A nanobody against a HicB-like antitoxin

An aspartate in a β-strand, with a tyrosine and an isoleucine nearby, marks this site on a HicB-like antitoxin domain protein from Dehalococcoides mccartyi. A helix borders the strands, and acidic side chains lie scattered around them. The binder is a nanobody, numbered sequentially along its chain. All structures and binding changes described here are computed, and none has been confirmed by measurement.

Target: METISKNLDYYMGLPYTVVIEPDEDNDGGTYYVARALELTGCIGDGDTPEEALESLAIHKRMWIESQLADGASIPEPQQKFNDYTKLIA

Starting nanobody: QVQLVESGGGLVRPGGSLRLSCAASGSSISLYPVGWYRQAPGKQRELVARIGLFGNTKYADSVKGRFTISRDNAKNAVYLQMNSLKPEDTAVYYCNAKDLYGGFPSYWGQGTQVTVSS

Folding the sequences together gives this model.
């Protein structure tokens, strides 16, 4: 019995953690880098946050395709929980 | 680290054209956003054009419609096509690659002189 494998569409739909960082240009302007934290080295860039996010989406697709082609595991975003039960116990 | 060498500068009459090249070695230029900057004597260095990792471009207002930045990853190079040149474009032109993985260091070429004069 074959199981349905996790494919590109599966990973592209996951809620990866995205951070956008401004970087100062050499002429005082601002450049932006967007990173998918769970996907090491998966970044996008642009002159606005919106452009950096668009760039990241392109890179994320390529990053995941490359890992799938190599048969490598692809990290999934971790669900953050309020760990309140540990504090009550 | 990436090393950058600019070329294609020279003397040209107003209204003429030049094509600058930024050739990369030691690393793939595809890993970097790349900018062309220029500095005239006694002036601050200014951004002329920038191209991002996946082709987004930005231009200084003073060059929009006249200059075009492009990337050729197969040749490991970035180009600046400069048309309708004016005396005000006279400067040393520098290529810059910004490393987005290692704390954002910049790598600069040594520059190429562009002179627009009658």
């Amino acid at each position: 019995m074959e199981t349905i494998s996790k494919n590109l569409d599966y990973y592209m739909g996951l809620p990866y953690t995205v951070v956008i960082e401004p970087d100062e240009d050499n002429d005082g302007g601002t450049y932006y880098v967007a990173r998918a934290l769970e996907l090491t080295g998966c970044i996008g860039d642009g002159d606005t946050p919106e452009e950096a996010l668009e760039s990241l989406a392109i890179h994320k697709r390529m990053w995941i395709e490359s890992q799938l082609a190599d048969g490598a595991s692809i990290p999934e975003p971790q669900q953050k929980f309020n760990d309140y039960t540990k504090l009550i116990a | 680290q990436v090393q950058l060498v600019e070329s294609g500068g020279g003397l040209v009459r107003p209204g003429g054209s030049l094509r600058l090249s930024c050739a990369a070695s030691g690393s793939s230029i595809s890993l970097y956003p790349v900018g062309w900057y220029r500095q005239a004597p006694g002036k601050q260095r200014e951004l002329v054009a920038r191209i991002g990792l996946f082709g987004n471009t930005k231009y200084a207002d003073s060059v929009k419609g006249r200059f075009t930045i492009s990337r050729d990853n197969a040749k490991n190079a970035v180009y600046l096509q400069m048309n309708s040149l004016k005396p005000e474009d006279t400067a040393v032109y520098y290529c810059n690659a910004k490393d987005l993985y290692g704390g954002f260091p910049s790598y600069w070429g040594q520059g190429t002189q562009v002179t627009v004069s009658s």

That aspartate is the target's Asp45, and its neighbours are Tyr31 and Ile43. The binder's CDR2 lies over Asp45 and reaches the helix, while CDR3 covers the adjacent strands. Each mutant is built on and compared with the best design so far, the template, and is carried forward only if it does better. Substitutions always refer to the binder.

1. If Leu53Val and Phe54Leu were made in CDR2, binding would probably be compromised. Leu53 rests on the target's Ile43 and Asp45 and hydrogen-bonds to Asp45 through its backbone, while Phe54 lies against the target helix at Ser55, Ile58 and His59. The mutant has no reliable placement, perhaps because the smaller side chains fill this surface less well.

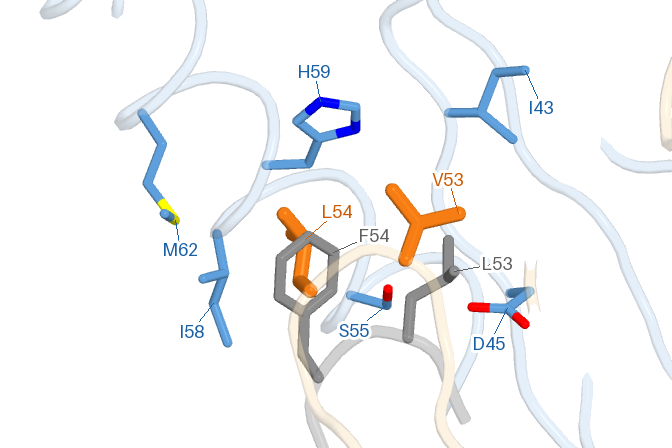
Phe54Leu and Leu53Val near the target's Ile43, Asp45 and His59, with old side chains gray, new ones orange and target residues blue. These views use one predicted model apiece and draw its polar contacts as dashes; the text counts only contacts that most of the models share.

2. Pro33Asp, Arg50Tyr, Tyr101His and Phe104Trp, compared with the template, produce much looser predicted binding. Arg50 forms salt bridges with the target's Asp25 and Asp47, and both it and Pro33 touch the target's Tyr31. Removing a positive charge and adding a negative one plausibly suits this acidic surface poorly, though the CDR3 substitutions may contribute.

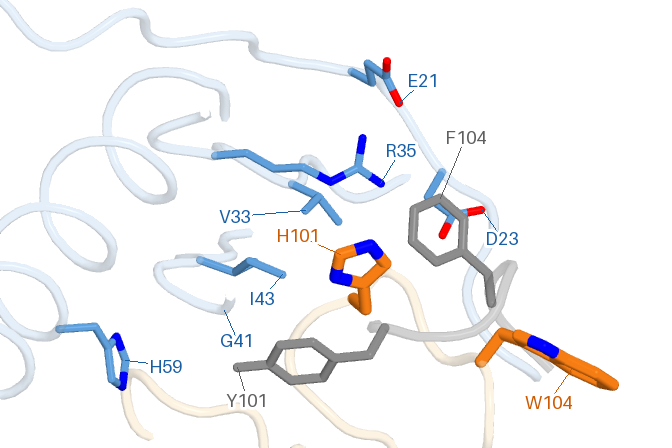
Tyr101His and Phe104Trp with the target's Asp23, Val33, Gly41 and Ile43.

3. With Pro33Gly, Leu53Asp, Leu100Met and Phe104Trp, interaction is expected to be strongly disfavoured. Both template leucines cover the target's Ile43 and Asp45. No dependable pose emerges, but an aspartate at 53 would put like charges side by side, making it one suspect among the four.

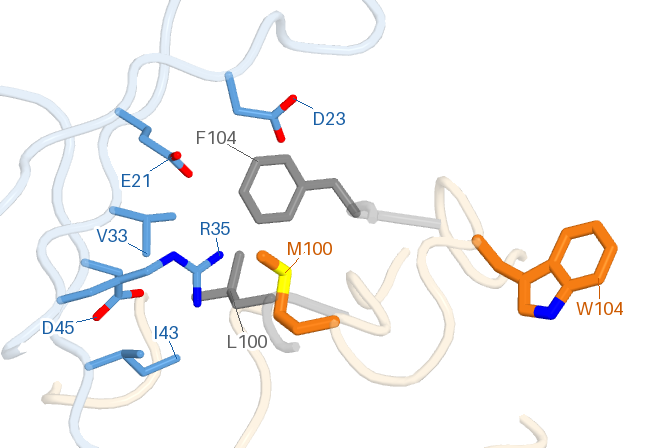
Leu100Met and Phe104Trp with the target's Val33, Arg35, Ile43 and Asp45.

4. From what the model says, Arg50Tyr with Lys58Tyr likely diminishes binding greatly. Both basic CDR2 residues meet the target's Asp47. Tyrosines can pack but cannot form salt bridges, so lost charge complementarity is a reasonable reading.

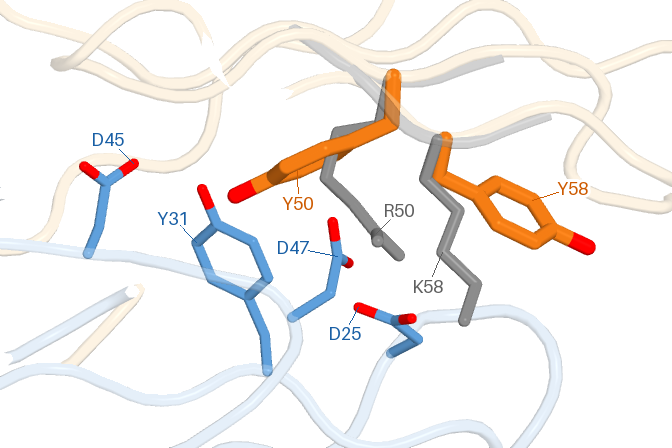
Arg50Tyr and Lys58Tyr with the target's Asp25, Tyr31 and Asp47.

5. The Pro33Ala change in CDR1 is predicted to help binding, and this mutant becomes the template. Alanine keeps the proline's contact with the target's Tyr31, while the binder's Leu100 gains contact with that ring and leaves Ile43. Removing the proline ring may let the loops settle more comfortably around the tyrosine.

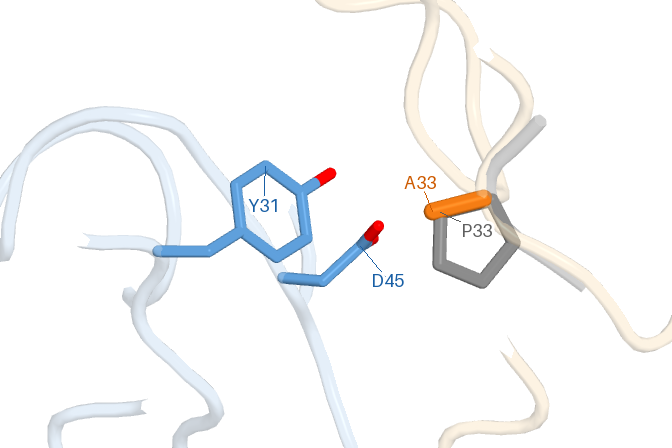
Pro33Ala beside the target's Tyr31 and Asp45.

6. The modelled complex suggests that Phe54Trp, Leu100Phe, Tyr101Phe and Phe104Trp loosen binding considerably. Three of these add bulk where the template already meets the target's helix and strands. Tyr101Phe removes the hydroxyl that presumably bonds to the backbone of the target's Gly41. Either crowding or that loss could be responsible.

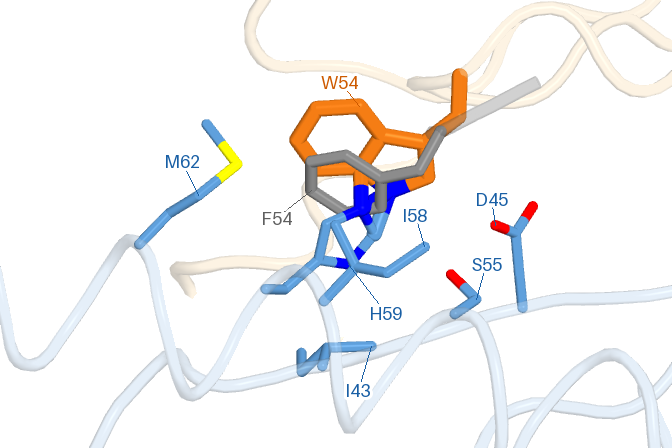
Phe54Trp with the target's Ser55, Ile58, His59 and Met62.

7. If Gly52Ile, Leu53Ala, Phe54Ile and Leu100Gln were made, binding would probably be badly compromised. Gly52 only grazes the target's Tyr31 and Asp45, and a branched hydrophobe may fit awkwardly there. The other substitutions shrink or polarise side chains covering the target's Ile43, helix and Val33.

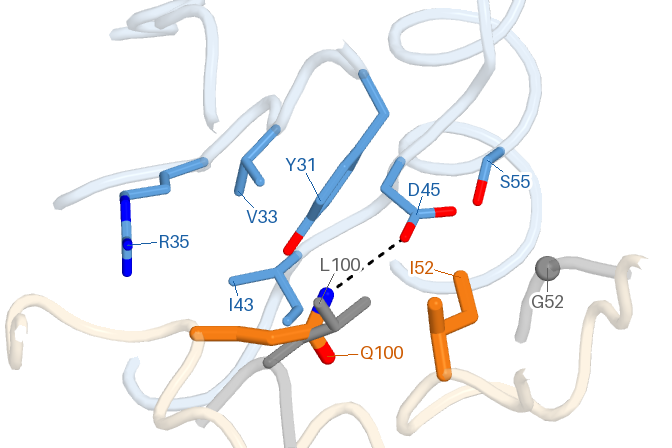
Leu100Gln and Gly52Ile with the target's Tyr31, Val33 and Asp45.

8. Gly52Asn and Asn56Gln together produce far looser computed binding than the template. Asn56 hydrogen-bonds to the backbone of the target's Glu51, and a longer amide might disturb that bond. The mutant cannot be placed with confidence, however, so the contacts offer no firm explanation.

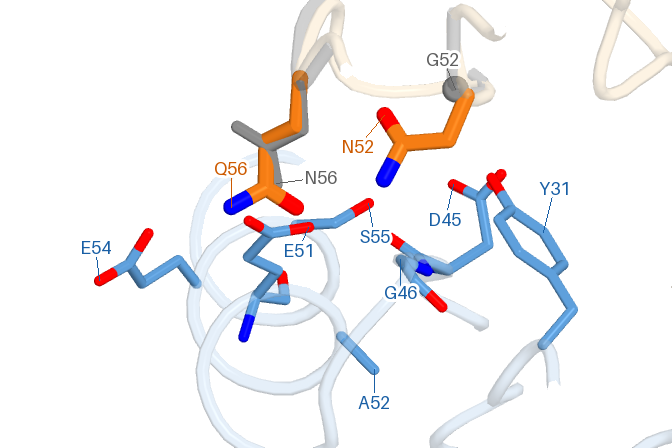
Asn56Gln and Gly52Asn with the target's Asp45, Glu51 and Glu54.

9. With Ala33Asp, Gly52Asp, Leu53Val and Phe104Val, interaction is predicted to be heavily disfavoured. Two new carboxylates arrive near the target's Tyr31 and Asp45, where repulsion seems likely. The valines also shorten side chains that reach the target's Ile43 and Val33.

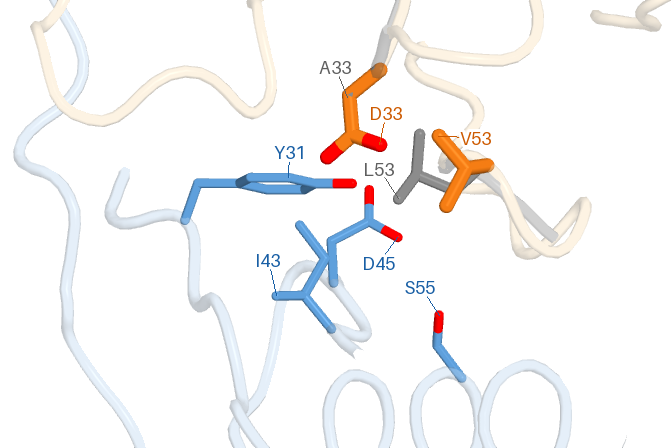
Ala33Asp and Leu53Val with the target's Tyr31, Ile43 and Asp45.

10. According to the model, Arg50Lys, Leu53Val, Asn56Gly and Leu100Phe likely diminish binding sharply. Lysine retains the charge but lacks the broad guanidinium with which Arg50 bridges the target's Asp25 and Asp47. Glycine gives up the amide at 56, and both leucines beside the target's Asp45 change shape, so the cause cannot be isolated.

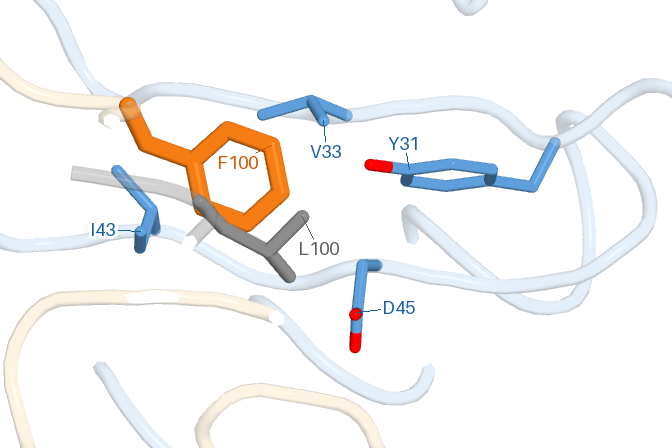
Leu100Phe with the target's Tyr31, Val33, Ile43 and Asp45.

11. The Gly52Asn and Gly55Asp pair is expected to hurt binding severely. Gly52 skims the target's Asp45, and Gly55 has no persistent contact, so little direct packing is at stake. The added negative charge, or lost glycine flexibility in the CDR2 turn, may be the cost.

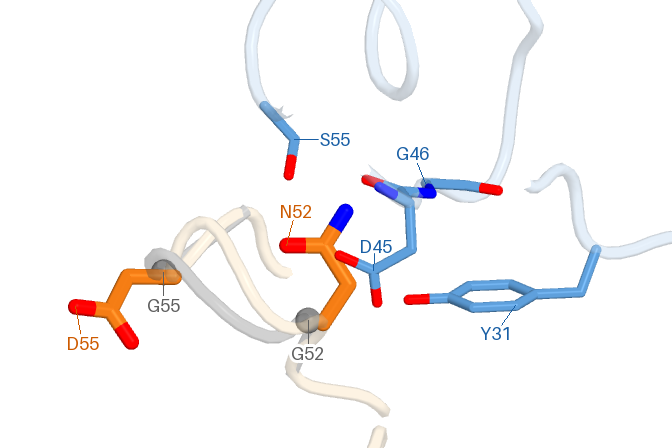
Gly52Asn and Gly55Asp with the target's Tyr31, Asp45 and Ser55.

12. Modelling suggests that Leu53Phe, Thr57Asp, Leu100Tyr and Tyr101Arg loosen binding substantially. Rings replace both leucines at the target's Asp45, and a carboxylate replaces a threonine that brushes the target's Glu51. Arginine also removes the ring lying on the target's Gly41 and Ile43. Any of these could unseat the nanobody.

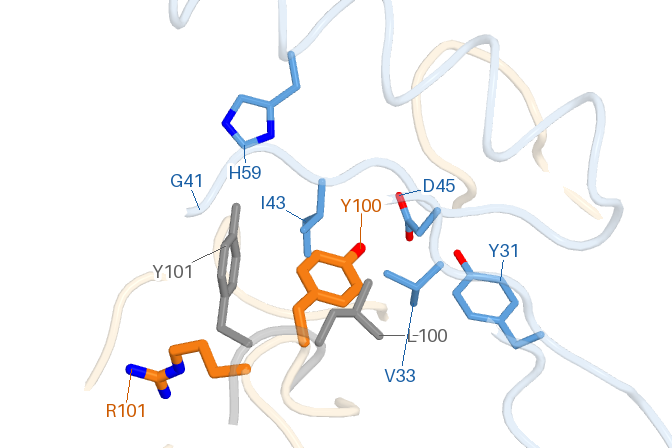
Leu100Tyr and Tyr101Arg with the target's Val33, Gly41, Ile43 and Asp45.

13. If Leu31Lys, Phe54Met, Asn56Gln and Phe104Leu were made, binding would probably be improved, so all four enter the template. Gln56 trades the bond to the target's Glu51 for hydrogen bonds to Asp45, including its backbone. Met54 keeps the target's His59 and Met62 but leaves Ser55 and Ile58, and Leu104 preserves contact with its Asp23 and Val33.  The binder's Lys98 and Trp108 gain the target's Tyr31 and Asp27 respectively, while Leu53 stops packing against Asp45. Lys31 makes no lasting contact, though its charge may suit an acidic partner. The credit belongs to the set.

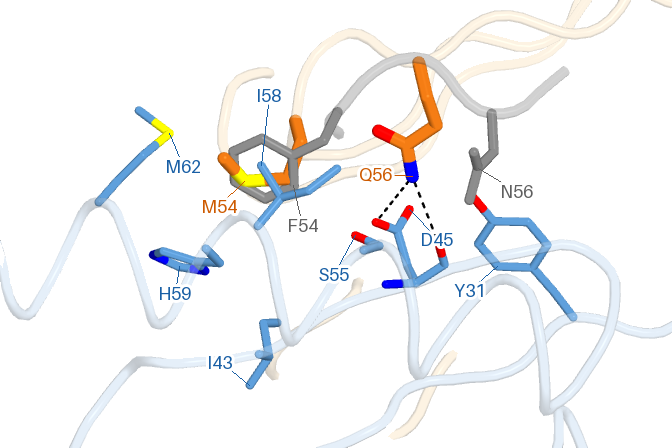
Phe54Met and Asn56Gln with the target's Asp45, His59 and Met62.

14. Arg50His, Gly52Thr, Gly103Phe and Leu104Tyr, compared with the template, produce much weaker predicted binding. Histidine is short and largely uncharged, a poor stand-in for the arginine paired with the target's Asp47. Two new CDR3 rings may also crowd the region where Leu104 meets the target's Asp23 and Val33.

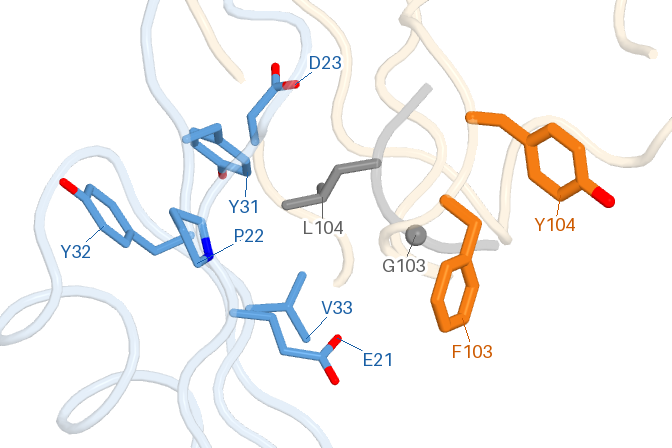
Leu104Tyr and Gly103Phe with the target's Glu21, Asp23 and Val33.

15. With Gly52Asn and Ser106Asn, interaction is expected to be favoured, and both join the template. Where glycine hardly reached, Asn52 packs against the target's Asp45 and hydrogen-bonds to its backbone. The binder's Gln56 releases Asp45, and Met54 loses the target's Met62. Position 106 merely shifts a glancing contact from the target's Asp25 to Asn26, so Asn52 is the likelier contributor. Yet Asn52 also appears in mutants 8 and 11, in the former alongside Gln56, so its value seems to depend on the surrounding sequence.

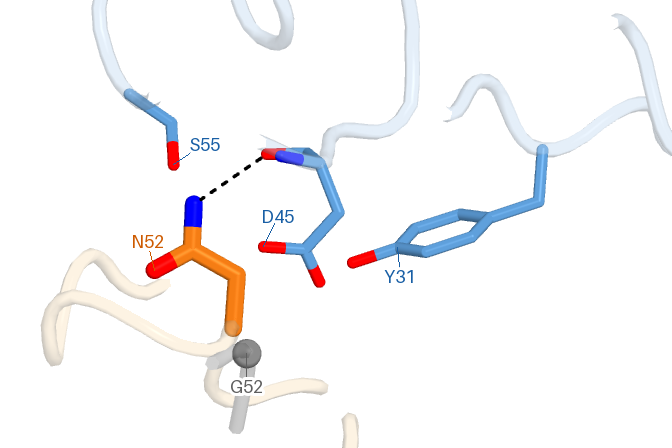
Gly52Asn with the target's Tyr31, Asp45 and Ser55.

16. From the model, Leu100Ala, Tyr101Gly, Leu104Val and Asn106Gly likely diminish binding greatly. Each trims CDR3, reducing the side chains that meet the target's Asp45, Gly41, Ile43 and Val33. No trustworthy pose remains, plausibly because too little of the loop covers the strands.

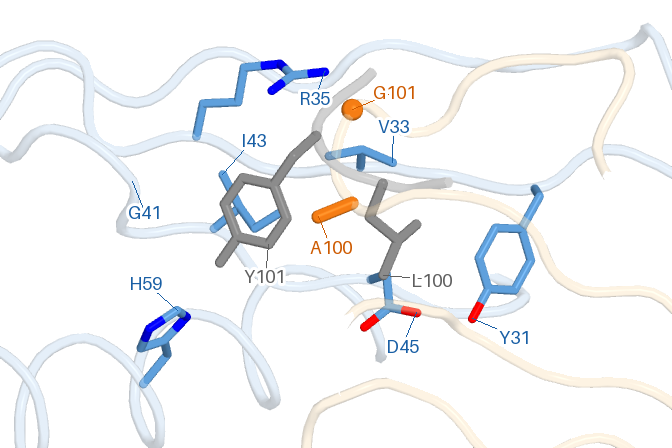
Leu100Ala and Tyr101Gly with the target's Gly41, Ile43 and Asp45.

The best design is mutant 15, which carries Leu31Lys, Pro33Ala, Gly52Asn, Phe54Met, Asn56Gln, Phe104Leu and Ser106Asn. It is predicted to bind far better than the starting nanobody, with a confidently modelled interface.

Final nanobody: QVQLVESGGGLVRPGGSLRLSCAASGSSISKYAVGWYRQAPGKQRELVARINLMGQTKYADSVKGRFTISRDNAKNAVYLQMNSLKPEDTAVYYCNAKDLYGGLPNYWGQGTQVTVSS

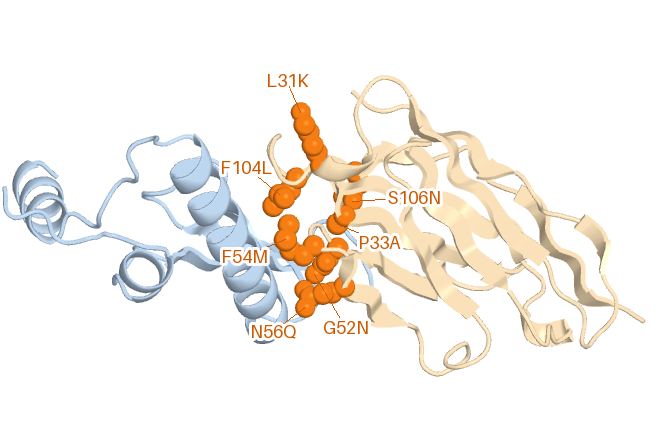
The whole final complex, with the target pale blue, the binder pale orange and side chains that differ from the start as orange spheres.

The predictions favour a binder that hydrogen-bonds to the target's Asp45, here through Asn52 and the backbone of Leu53, and answers the surrounding acids with positive charge. The binder's Arg50 pairs with the target's Asp47, Lys58 with Glu51, and Lys98 with Asp23, while the amide of Gln56 bonds to the target's Glu54.

Between these polar contacts, the models prefer moderate nonpolar side chains. Alanine at binder position 33 suits the target's Tyr31, and leucines at 53, 100 and 104 cover the target's Ile43, Asp45 and Val33 respectively. The binder's Met54 lies along the helix, and its Tyr101 both packs and hydrogen-bonds at the target's Gly41.

They argue against adding aspartates to CDR1 or CDR2, replacing Arg50, Leu53, Leu100 or Tyr101, putting tryptophan or tyrosine at 104, and stripping CDR3 of its side chains. Only Pro33Ala is tested alone, so these warnings rest on combinations and remain inferences for any single position.